# Designing an antibody against riboflavin kinase

Our target was a metazoan riboflavin kinase: MISVLPLLVSGKVVKGFGRGGKDLGCPTANLDDEVLENLPKSLICGVYYGLARVGNGEVYKTALSIGLNPHYGNERKTLEVHLIDFHVADFYGSEIRVLIVGFIREMTAFISLDHLKAAIANDIAVSKEELPAELVDKFKIEYFSE

We began with this antibody Fv, its heavy (H:) and light (L:) chains each numbered sequentially: VH: QVQLQESGPGLVKPSETLSLTCTVSGGSISISSFFVGWIRQPPGKGLEWIGSIFYSGITLYNPSLKSRVTISVDTSKNQFSLKMNSMTAADTAVYYCARAFLGGVISSYWILDLTFAYWGQGTLVTVSS VL: QSALTQPPSVSGAPGQRVAISCTGSSANIGAGYDVHWYQQLPRTAPKLLIYGNDKRPSGVPDRFSGSQSGTSASLVITGLQPEDEADYFCQSNDDISAAYVFGTGTKVTVL

Structure prediction before any mutation:
Amino acid sequence: MISVLPLLVSGKVVKGFGRGGKDLGCPTANLDDEVLENLPKSLICGVYYGLARVGNGEVYKTALSIGLNPHYGNERKTLEVHLIDFHVADFYGSEIRVLIVGFIREMTAFISLDHLKAAIANDIAVSKEELPAELVDKFKIEYFSE
Amino acid sequence: QVQLQESGPGLVKPSETLSLTCTVSGGSISISSFFVGWIRQPPGKGLEWIGSIFYSGITLYNPSLKSRVTISVDTSKNQFSLKMNSMTAADTAVYYCARAFLGGVISSYWILDLTFAYWGQGTLVTVSS
Amino acid sequence: QSALTQPPSVSGAPGQRVAISCTGSSANIGAGYDVHWYQQLPRTAPKLLIYGNDKRPSGVPDRFSGSQSGTSASLVITGLQPEDEADYFCQSNDDISAAYVFGTGTKVTVL
């Protein structure tokens, strides 16, 4: 129950920190720092579901995270988008438009890659359940019309 | 020069709760880039990781111990705490706290690669039957 | 049944080379997790010796070196010194136990 949602953000796909989507077996996109600095303060760190479009392509369901990178002493935020059923390679530098729709869960840390993959699979399942076709069509018209 | 010192009872009765405190000095506990870990070593045996806590409160537990372990931080006192319920003779060990460095992160979901760089002297906890 | 297995002991004369293996599996070292090494002198706490497979913290002599290949790692001590007599433990993440795991430990004896 976050009053600023749904929230539309746009930016460029950049490389994230550490080992990215190839280690996780699914494509991921990170948004640049300027977008992150302008996010509403009421948008807490956590995992969210939503929709995204890379360039002028199709709209995909997403699971996305807003988190802190513990490598930085100033607790800089990150936004990382997992594109569901997305099979396009090499999308760094592309424009991305992201609609953040709802909250799934708080952030956590993992020791095991297998446990992280299971958590992401559950996040994907929640995104698919919360975004039925009728709602997706409504959001495409409202937020993704050129 | 960072120093860690464990404190607490050296003797615990079976079925009771162990309570240990780790006090950090010579540095700042408010450093947001490190974890504190608890590791134990039965006499003459190897090392077992119990759990770790980040300054923000993010906590990791060894799943084999998680049901009876709680780790917490009091930043106003530069103190980290370990509670372990239902102690048995098998829990007799030297208990260490250690400052951990972060080796790597996989995405913002945080697979944590911790190295335990600074260790306390350790405190022997005996569980007497 | 440890996730990381080490020989119980190795020995060498002063000046010699010794190597300590850390044998893991596809669930830990073989999954791409780094290996760290600790030295434990008698009746003292462990001390970080090698991190990130092959990196030495400040103050650790260059006669200590680490490496990783496949599902195993190795700690090598060249120019063995009497003060190197200690227990040595490796450490890595393990996907099966979902924990940081330490190796079974190796006692180095200087003859």

Every structure and every shift in binding came from prediction, not measurement.

## Candidate 1

The first changes were F to N at position H:54, Y to M at L:33 and D to L at L:95. H:F54 had no steady contact. L:Y33 and L:D95 hydrogen-bonded to the backbone of L113 (target residues carry no prefix), and L:D95 also to S112.

The result was a predicted loss, with no reliable binding pose. Removing those polar groups may have been responsible.

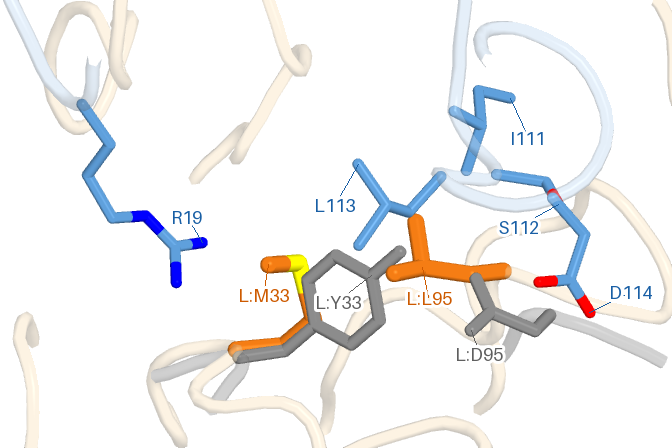
D to L at L:95 and Y to M at L:33 near S112 and L113, with old side chains gray, new ones orange and target residues blue. Throughout, dashed lines are the polar contacts of just the one model drawn; only those that persist from model to model count as bonds in the text.

## Candidate 2

Next came S to L at position H:32, L to I at H:102 and Y to G at L:33. H:S32 grazed G73, H:L102 rested against P70 and H71, and L:Y33 bonded to the L113 backbone.

Computed binding went down, and the pose was uncertain. Glycine could not supply tyrosine's hydroxyl, one possible cause among three changes.

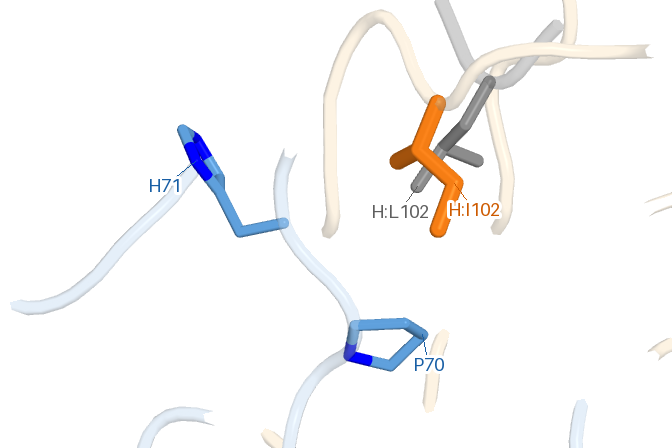
L to I at H:102, beside P70 and H71.

## Candidate 3

Here the only change was L to R at position H:60, where leucine lay against A109 and I111.

It was predicted to be deleterious. No dependable pose emerged, but a charged group probably suited this nonpolar patch poorly.

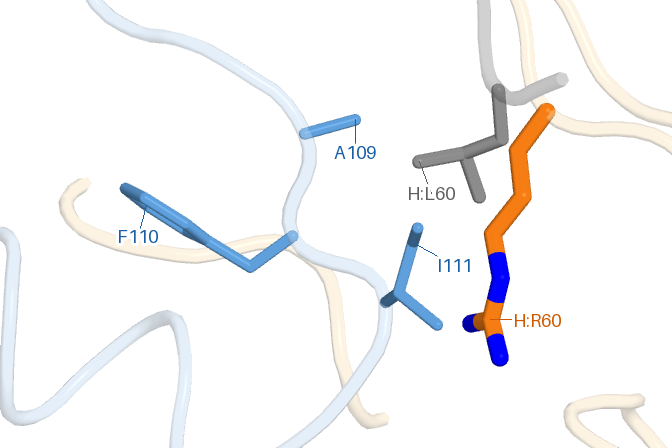
L to R at H:60, near A109, F110 and I111.

## Candidate 4

This candidate paired L to R at position H:112 with Y to Q at L:100. H:L112 touched A109 and shared a backbone hydrogen bond with F110, while L:Y100 leaned on I111.

The calculation disfavored the pair and could not place the antibody reliably. More polar side chains may have weakened the hydrophobic packing.

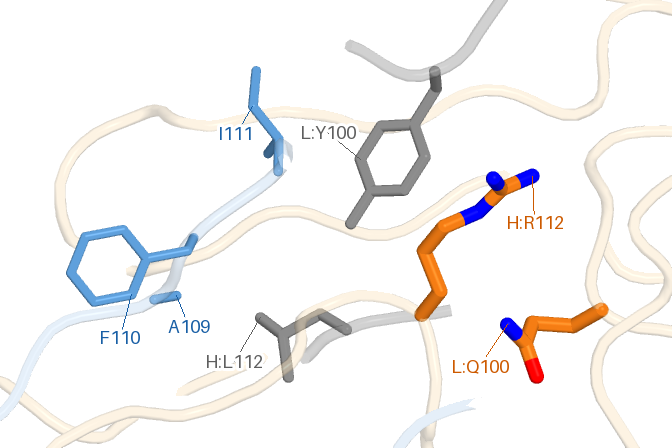
L to R at H:112 and Y to Q at L:100, around A109, F110 and I111.

## Candidate 5

Then came L to I at position H:102, Y to I at L:33 and Y to A at L:100. The old residues met P70 and H71, the L113 backbone, and I111, respectively.

This was expected to be a weaker binder, its pose unresolved. Losing two aromatic rings plausibly left I111 and L113 less well held.

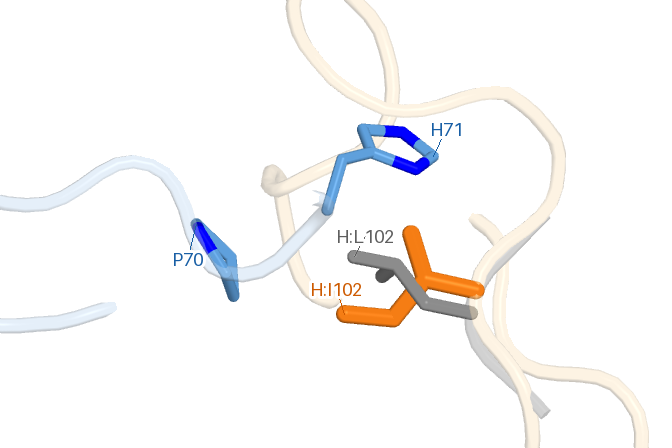
L to I at H:102, with P70 and H71.

## Candidate 6

The change L to Y at position H:60 again replaced the leucine touching A109 and I111.

Computed binding fell, with no trustworthy pose. Taken with arginine, this suggested limited room for larger, more polar side chains.

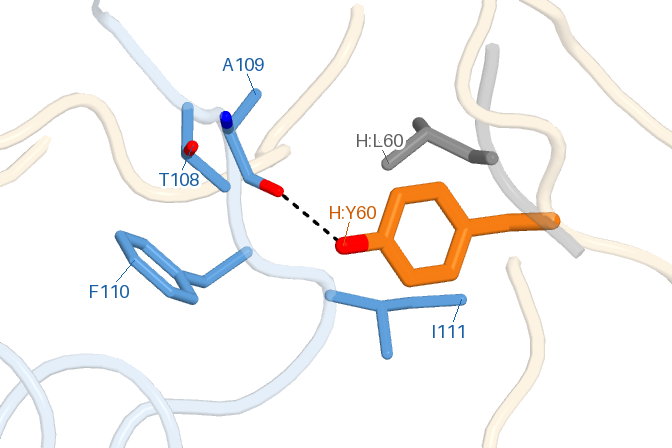
L to Y at H:60, alongside T108 through I111.

## Candidate 7

The changes were S to H at position H:32, Y to S at H:109 and L to V at H:112. H:S32 brushed G73, H:Y109 nestled among V47, S65, H82, L116 and I120, and H:L112 met A109 and F110.

Together they gave a predicted loss and an unsettled pose. Serine probably left tyrosine's pocket largely empty, though that change was not isolated.

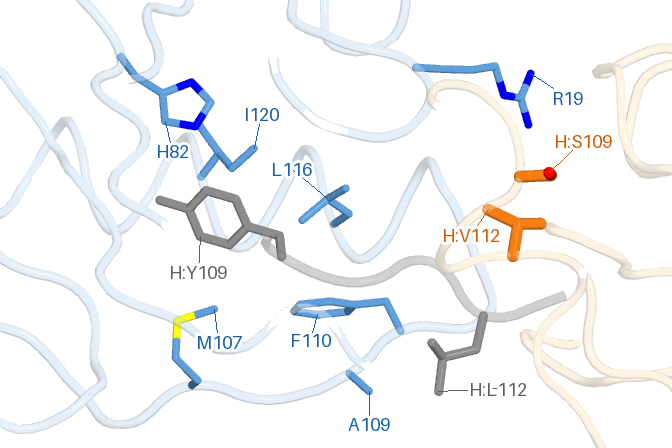
Y to S at H:109 and L to V at H:112, near H82, F110 and I120.

## Candidate 8

This one combined L to F at position H:60, V to L at H:105 and I to Y at H:111. H:L60 contacted A109 and I111, H:V105 touched H71, and H:I111 lay against the target's I111, S112 and L116.

The set was disfavored by the calculation. No clear pose formed, perhaps because three larger side chains crowded the interface.

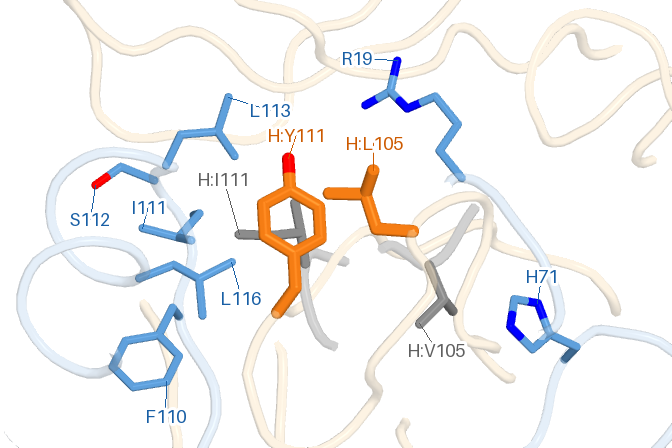
I to Y at H:111 and V to L at H:105, near H71, S112 and L116.

## Candidate 9

Now consider W to H at position H:110, in CDR-H3. Tryptophan sat against L68 and P70, its backbone hydrogen-bonded to that of F110.

The predicted gain was large, and this became the parent. The pose shifted, with histidine hydrogen-bonding to E80 and the G20 backbone. H:V105 reached N69 and T78, and H:I106 paired backbones with L68, while H:L102 lost its packing against P70 and H71. The smaller, polar ring apparently let the loop settle differently.

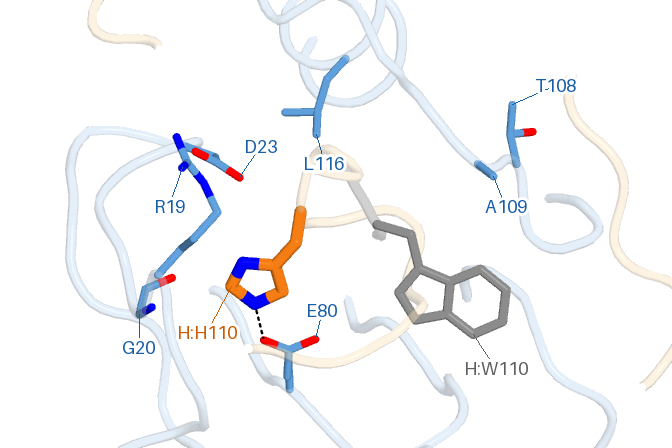
W to H at H:110, with R19, G20 and E80.

## Candidate 10

The new parent received G to W at position H:104 and D to Y at H:113. Glycine skimmed F17, G18, P70 and H71, and aspartate formed a salt bridge with R19.

Computed binding dropped sharply, leaving no credible pose. Either added bulk or the missing negative charge could explain it.

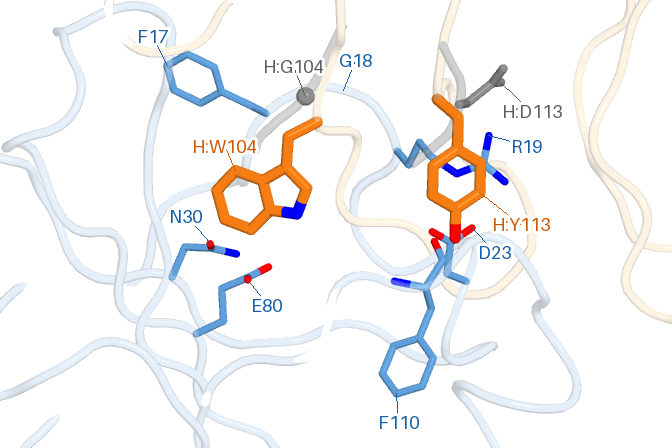
G to W at H:104 and D to Y at H:113, near F17, G18 and R19.

## Candidate 11

Next were I to Y at position H:58, L to A at H:102 and Y to R at H:109. H:I58 lightly touched L68, M107 and A109, and H:L102 grazed H71. H:Y109 sat among L24, L64, S65, E80, H82 and I120, hydrogen-bonding to the A63 and L64 backbones.

This was expected to be a much weaker binder. Its pose was uncertain, but burying arginine's charge in a partly hydrophobic pocket seemed a likely cost.

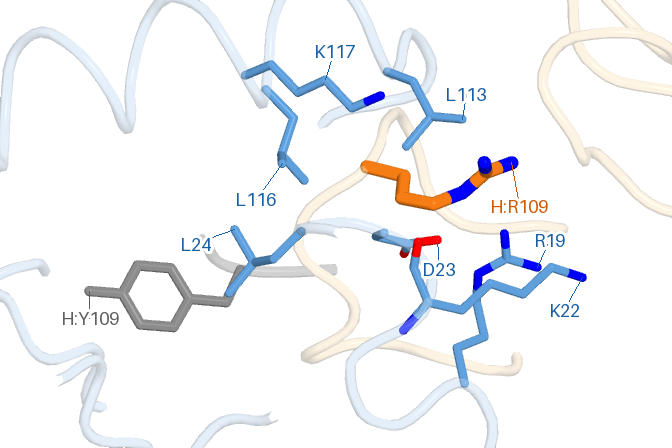
Y to R at H:109, near D23, L24 and L116.

## Candidate 12

Here S to K at position H:33 accompanied Y to W at H:109. Serine just reached P70, while tyrosine occupied the pocket around L64, H82 and I120.

The pair was predicted to be beneficial and was carried forward. Tryptophan added packing against T28, V47 and A63 and hydrogen-bonded to D123, whereas lysine only brushed G73, N74 and E75. H:H110 lost its bond to G20. A better-filled pocket was the likely reason, although neither change was tried alone.

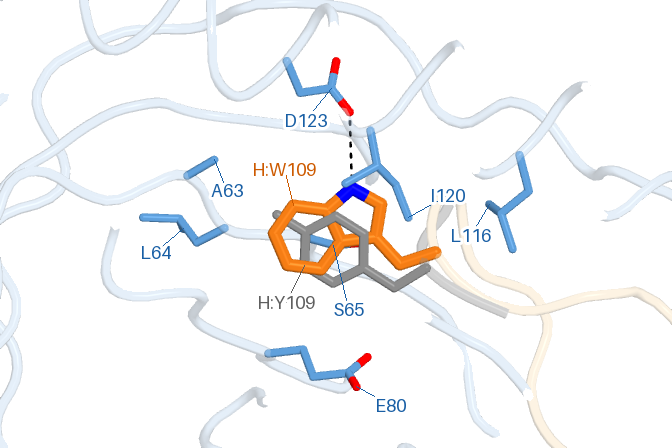
Y to W at H:109, among A63, L64, I120 and D123.

## Candidate 13

The change D to Y at position L:95 replaced an aspartate that hydrogen-bonded to S112 and the L113 backbone, close to the similarly charged D114.

A large predicted loss followed. Tyrosine lay against L113 but made neither bond, and L:Y33 lost its bond to the I111 backbone. Those bonds seemingly mattered more than relieving charge repulsion.

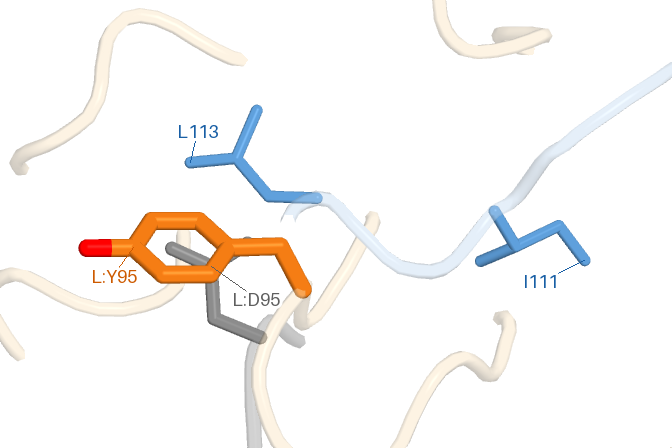
D to Y at L:95, beside I111 and L113.

## Candidate 14

This candidate carried L to M at position H:60, Y to T at L:33 and N to W at L:93. H:L60 touched A109 and I111. L:Y33 and L:N93 both hydrogen-bonded to the I111 backbone, and L:Y33 also to that of L113.

The calculation strongly disfavored it and found no reliable pose. The light chain's hydrogen-bond network may have been disrupted.

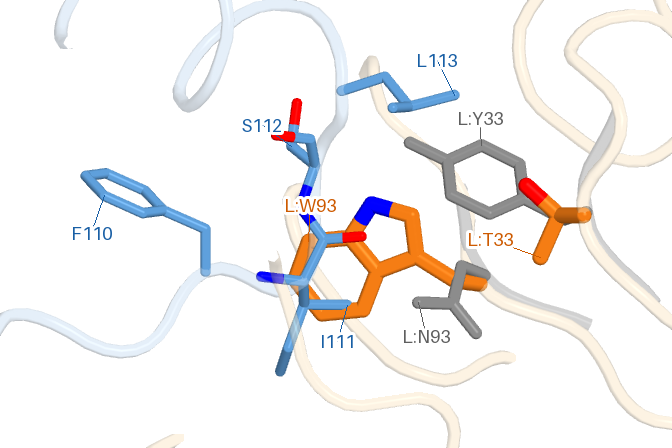
Y to T at L:33 and N to W at L:93, along F110 through L113.

## Candidate 15

Three changes fell in CDR-H3: L to P at position H:102, I to V at H:106 and S to P at H:108. The H:L102 backbone bonded to H71, H:I106 paired backbones with L68 and touched M107, and H:S108 bonded to the T108 backbone.

Computed binding went up, making this the parent. H:P108 tucked against G46, V47, S65 and M107, its backbone bonding to R105. H:P102 met P70, H:V106 kept isoleucine's contacts, and H:K33 gained a salt bridge with E75. The prolines may have stiffened the loop while adding packing, but individual contributions remained unknown.

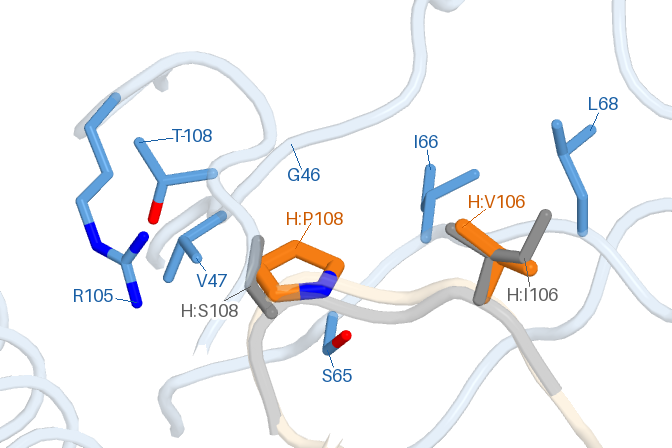
S to P at H:108 and I to V at H:106, near V47, S65, L68 and R105.

## Candidate 16

Then came L to N at position H:112, where leucine touched A109 and paired backbones with F110.

The change was predicted to be deleterious. Asparagine kept both interactions, so the contacts did not explain the loss.

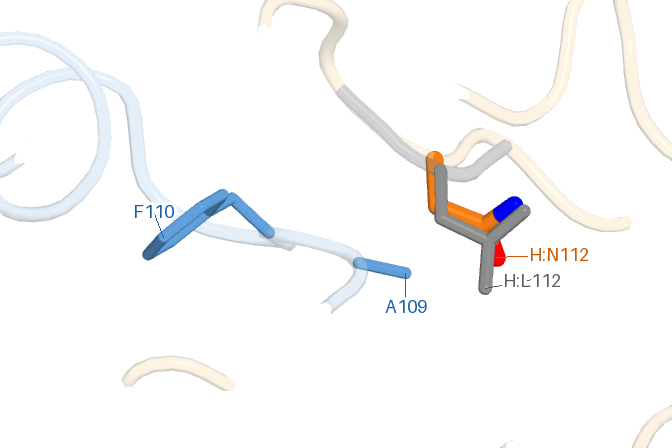
L to N at H:112, beside A109 and F110.

## Candidate 17

The change D to N at position L:95 replaced an aspartate that now formed a salt bridge with K22 and bonded to the L113 backbone.

It was predicted to be neutral, and the parent stayed. Asparagine lost the salt bridge but kept the L113 bond and added bonds to S112, which perhaps compensated.

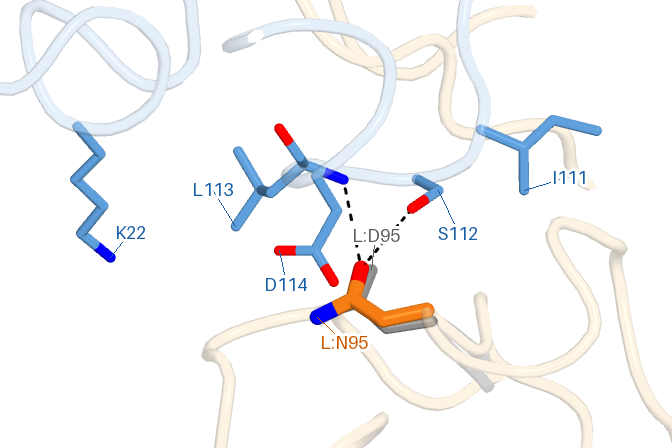
D to N at L:95, with K22, S112 and L113.

## What the predictions favored

The best design was candidate 15, which inherited the changes of candidates 9 and 12 and was expected to be a much stronger binder than the start.

Its sequence was: VH: QVQLQESGPGLVKPSETLSLTCTVSGGSISISKFFVGWIRQPPGKGLEWIGSIFYSGITLYNPSLKSRVTISVDTSKNQFSLKMNSMTAADTAVYYCARAFPGGVVSPWHILDLTFAYWGQGTLVTVSS VL: QSALTQPPSVSGAPGQRVAISCTGSSANIGAGYDVHWYQQLPRTAPKLLIYGNDKRPSGVPDRFSGSQSGTSASLVITGLQPEDEADYFCQSNDDISAAYVFGTGTKVTVL

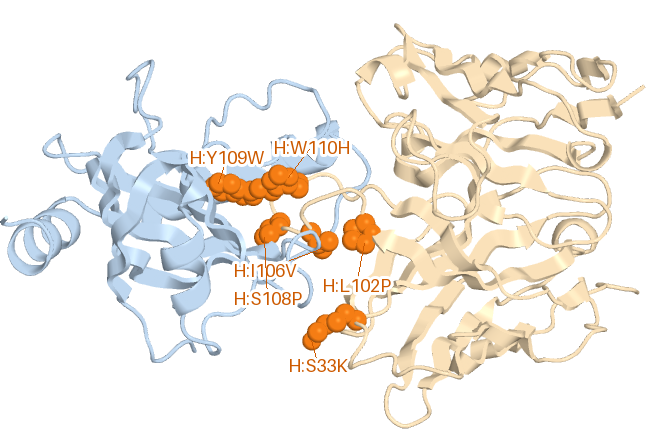
The final complex, with the target pale blue, the binder pale orange and side chains that differ from the start as orange spheres.

So what did this target want? CDR-H3 carried much of the modelled interface. The clearest preference was for histidine over tryptophan at H:110, facing E80. In combination with other changes, the predictions also favored a large aromatic at H:109, prolines at H:102 and H:108, valine at H:106 and lysine at H:33, near E75.

Along the target's A109 to L113 stretch, they favored keeping leucines at H:60 and H:112 and a small hydrogen-bonding residue, aspartate or asparagine, at L:95. H:I111, L:Y33, L:N93 and L:Y100 also held this stretch, though none was changed alone.

The predictions argued against arginine or tyrosine at H:60, asparagine at H:112 and tyrosine at L:95. Less directly, they discouraged a small or charged residue at H:109, bulk at H:104 and removing the charge at H:113.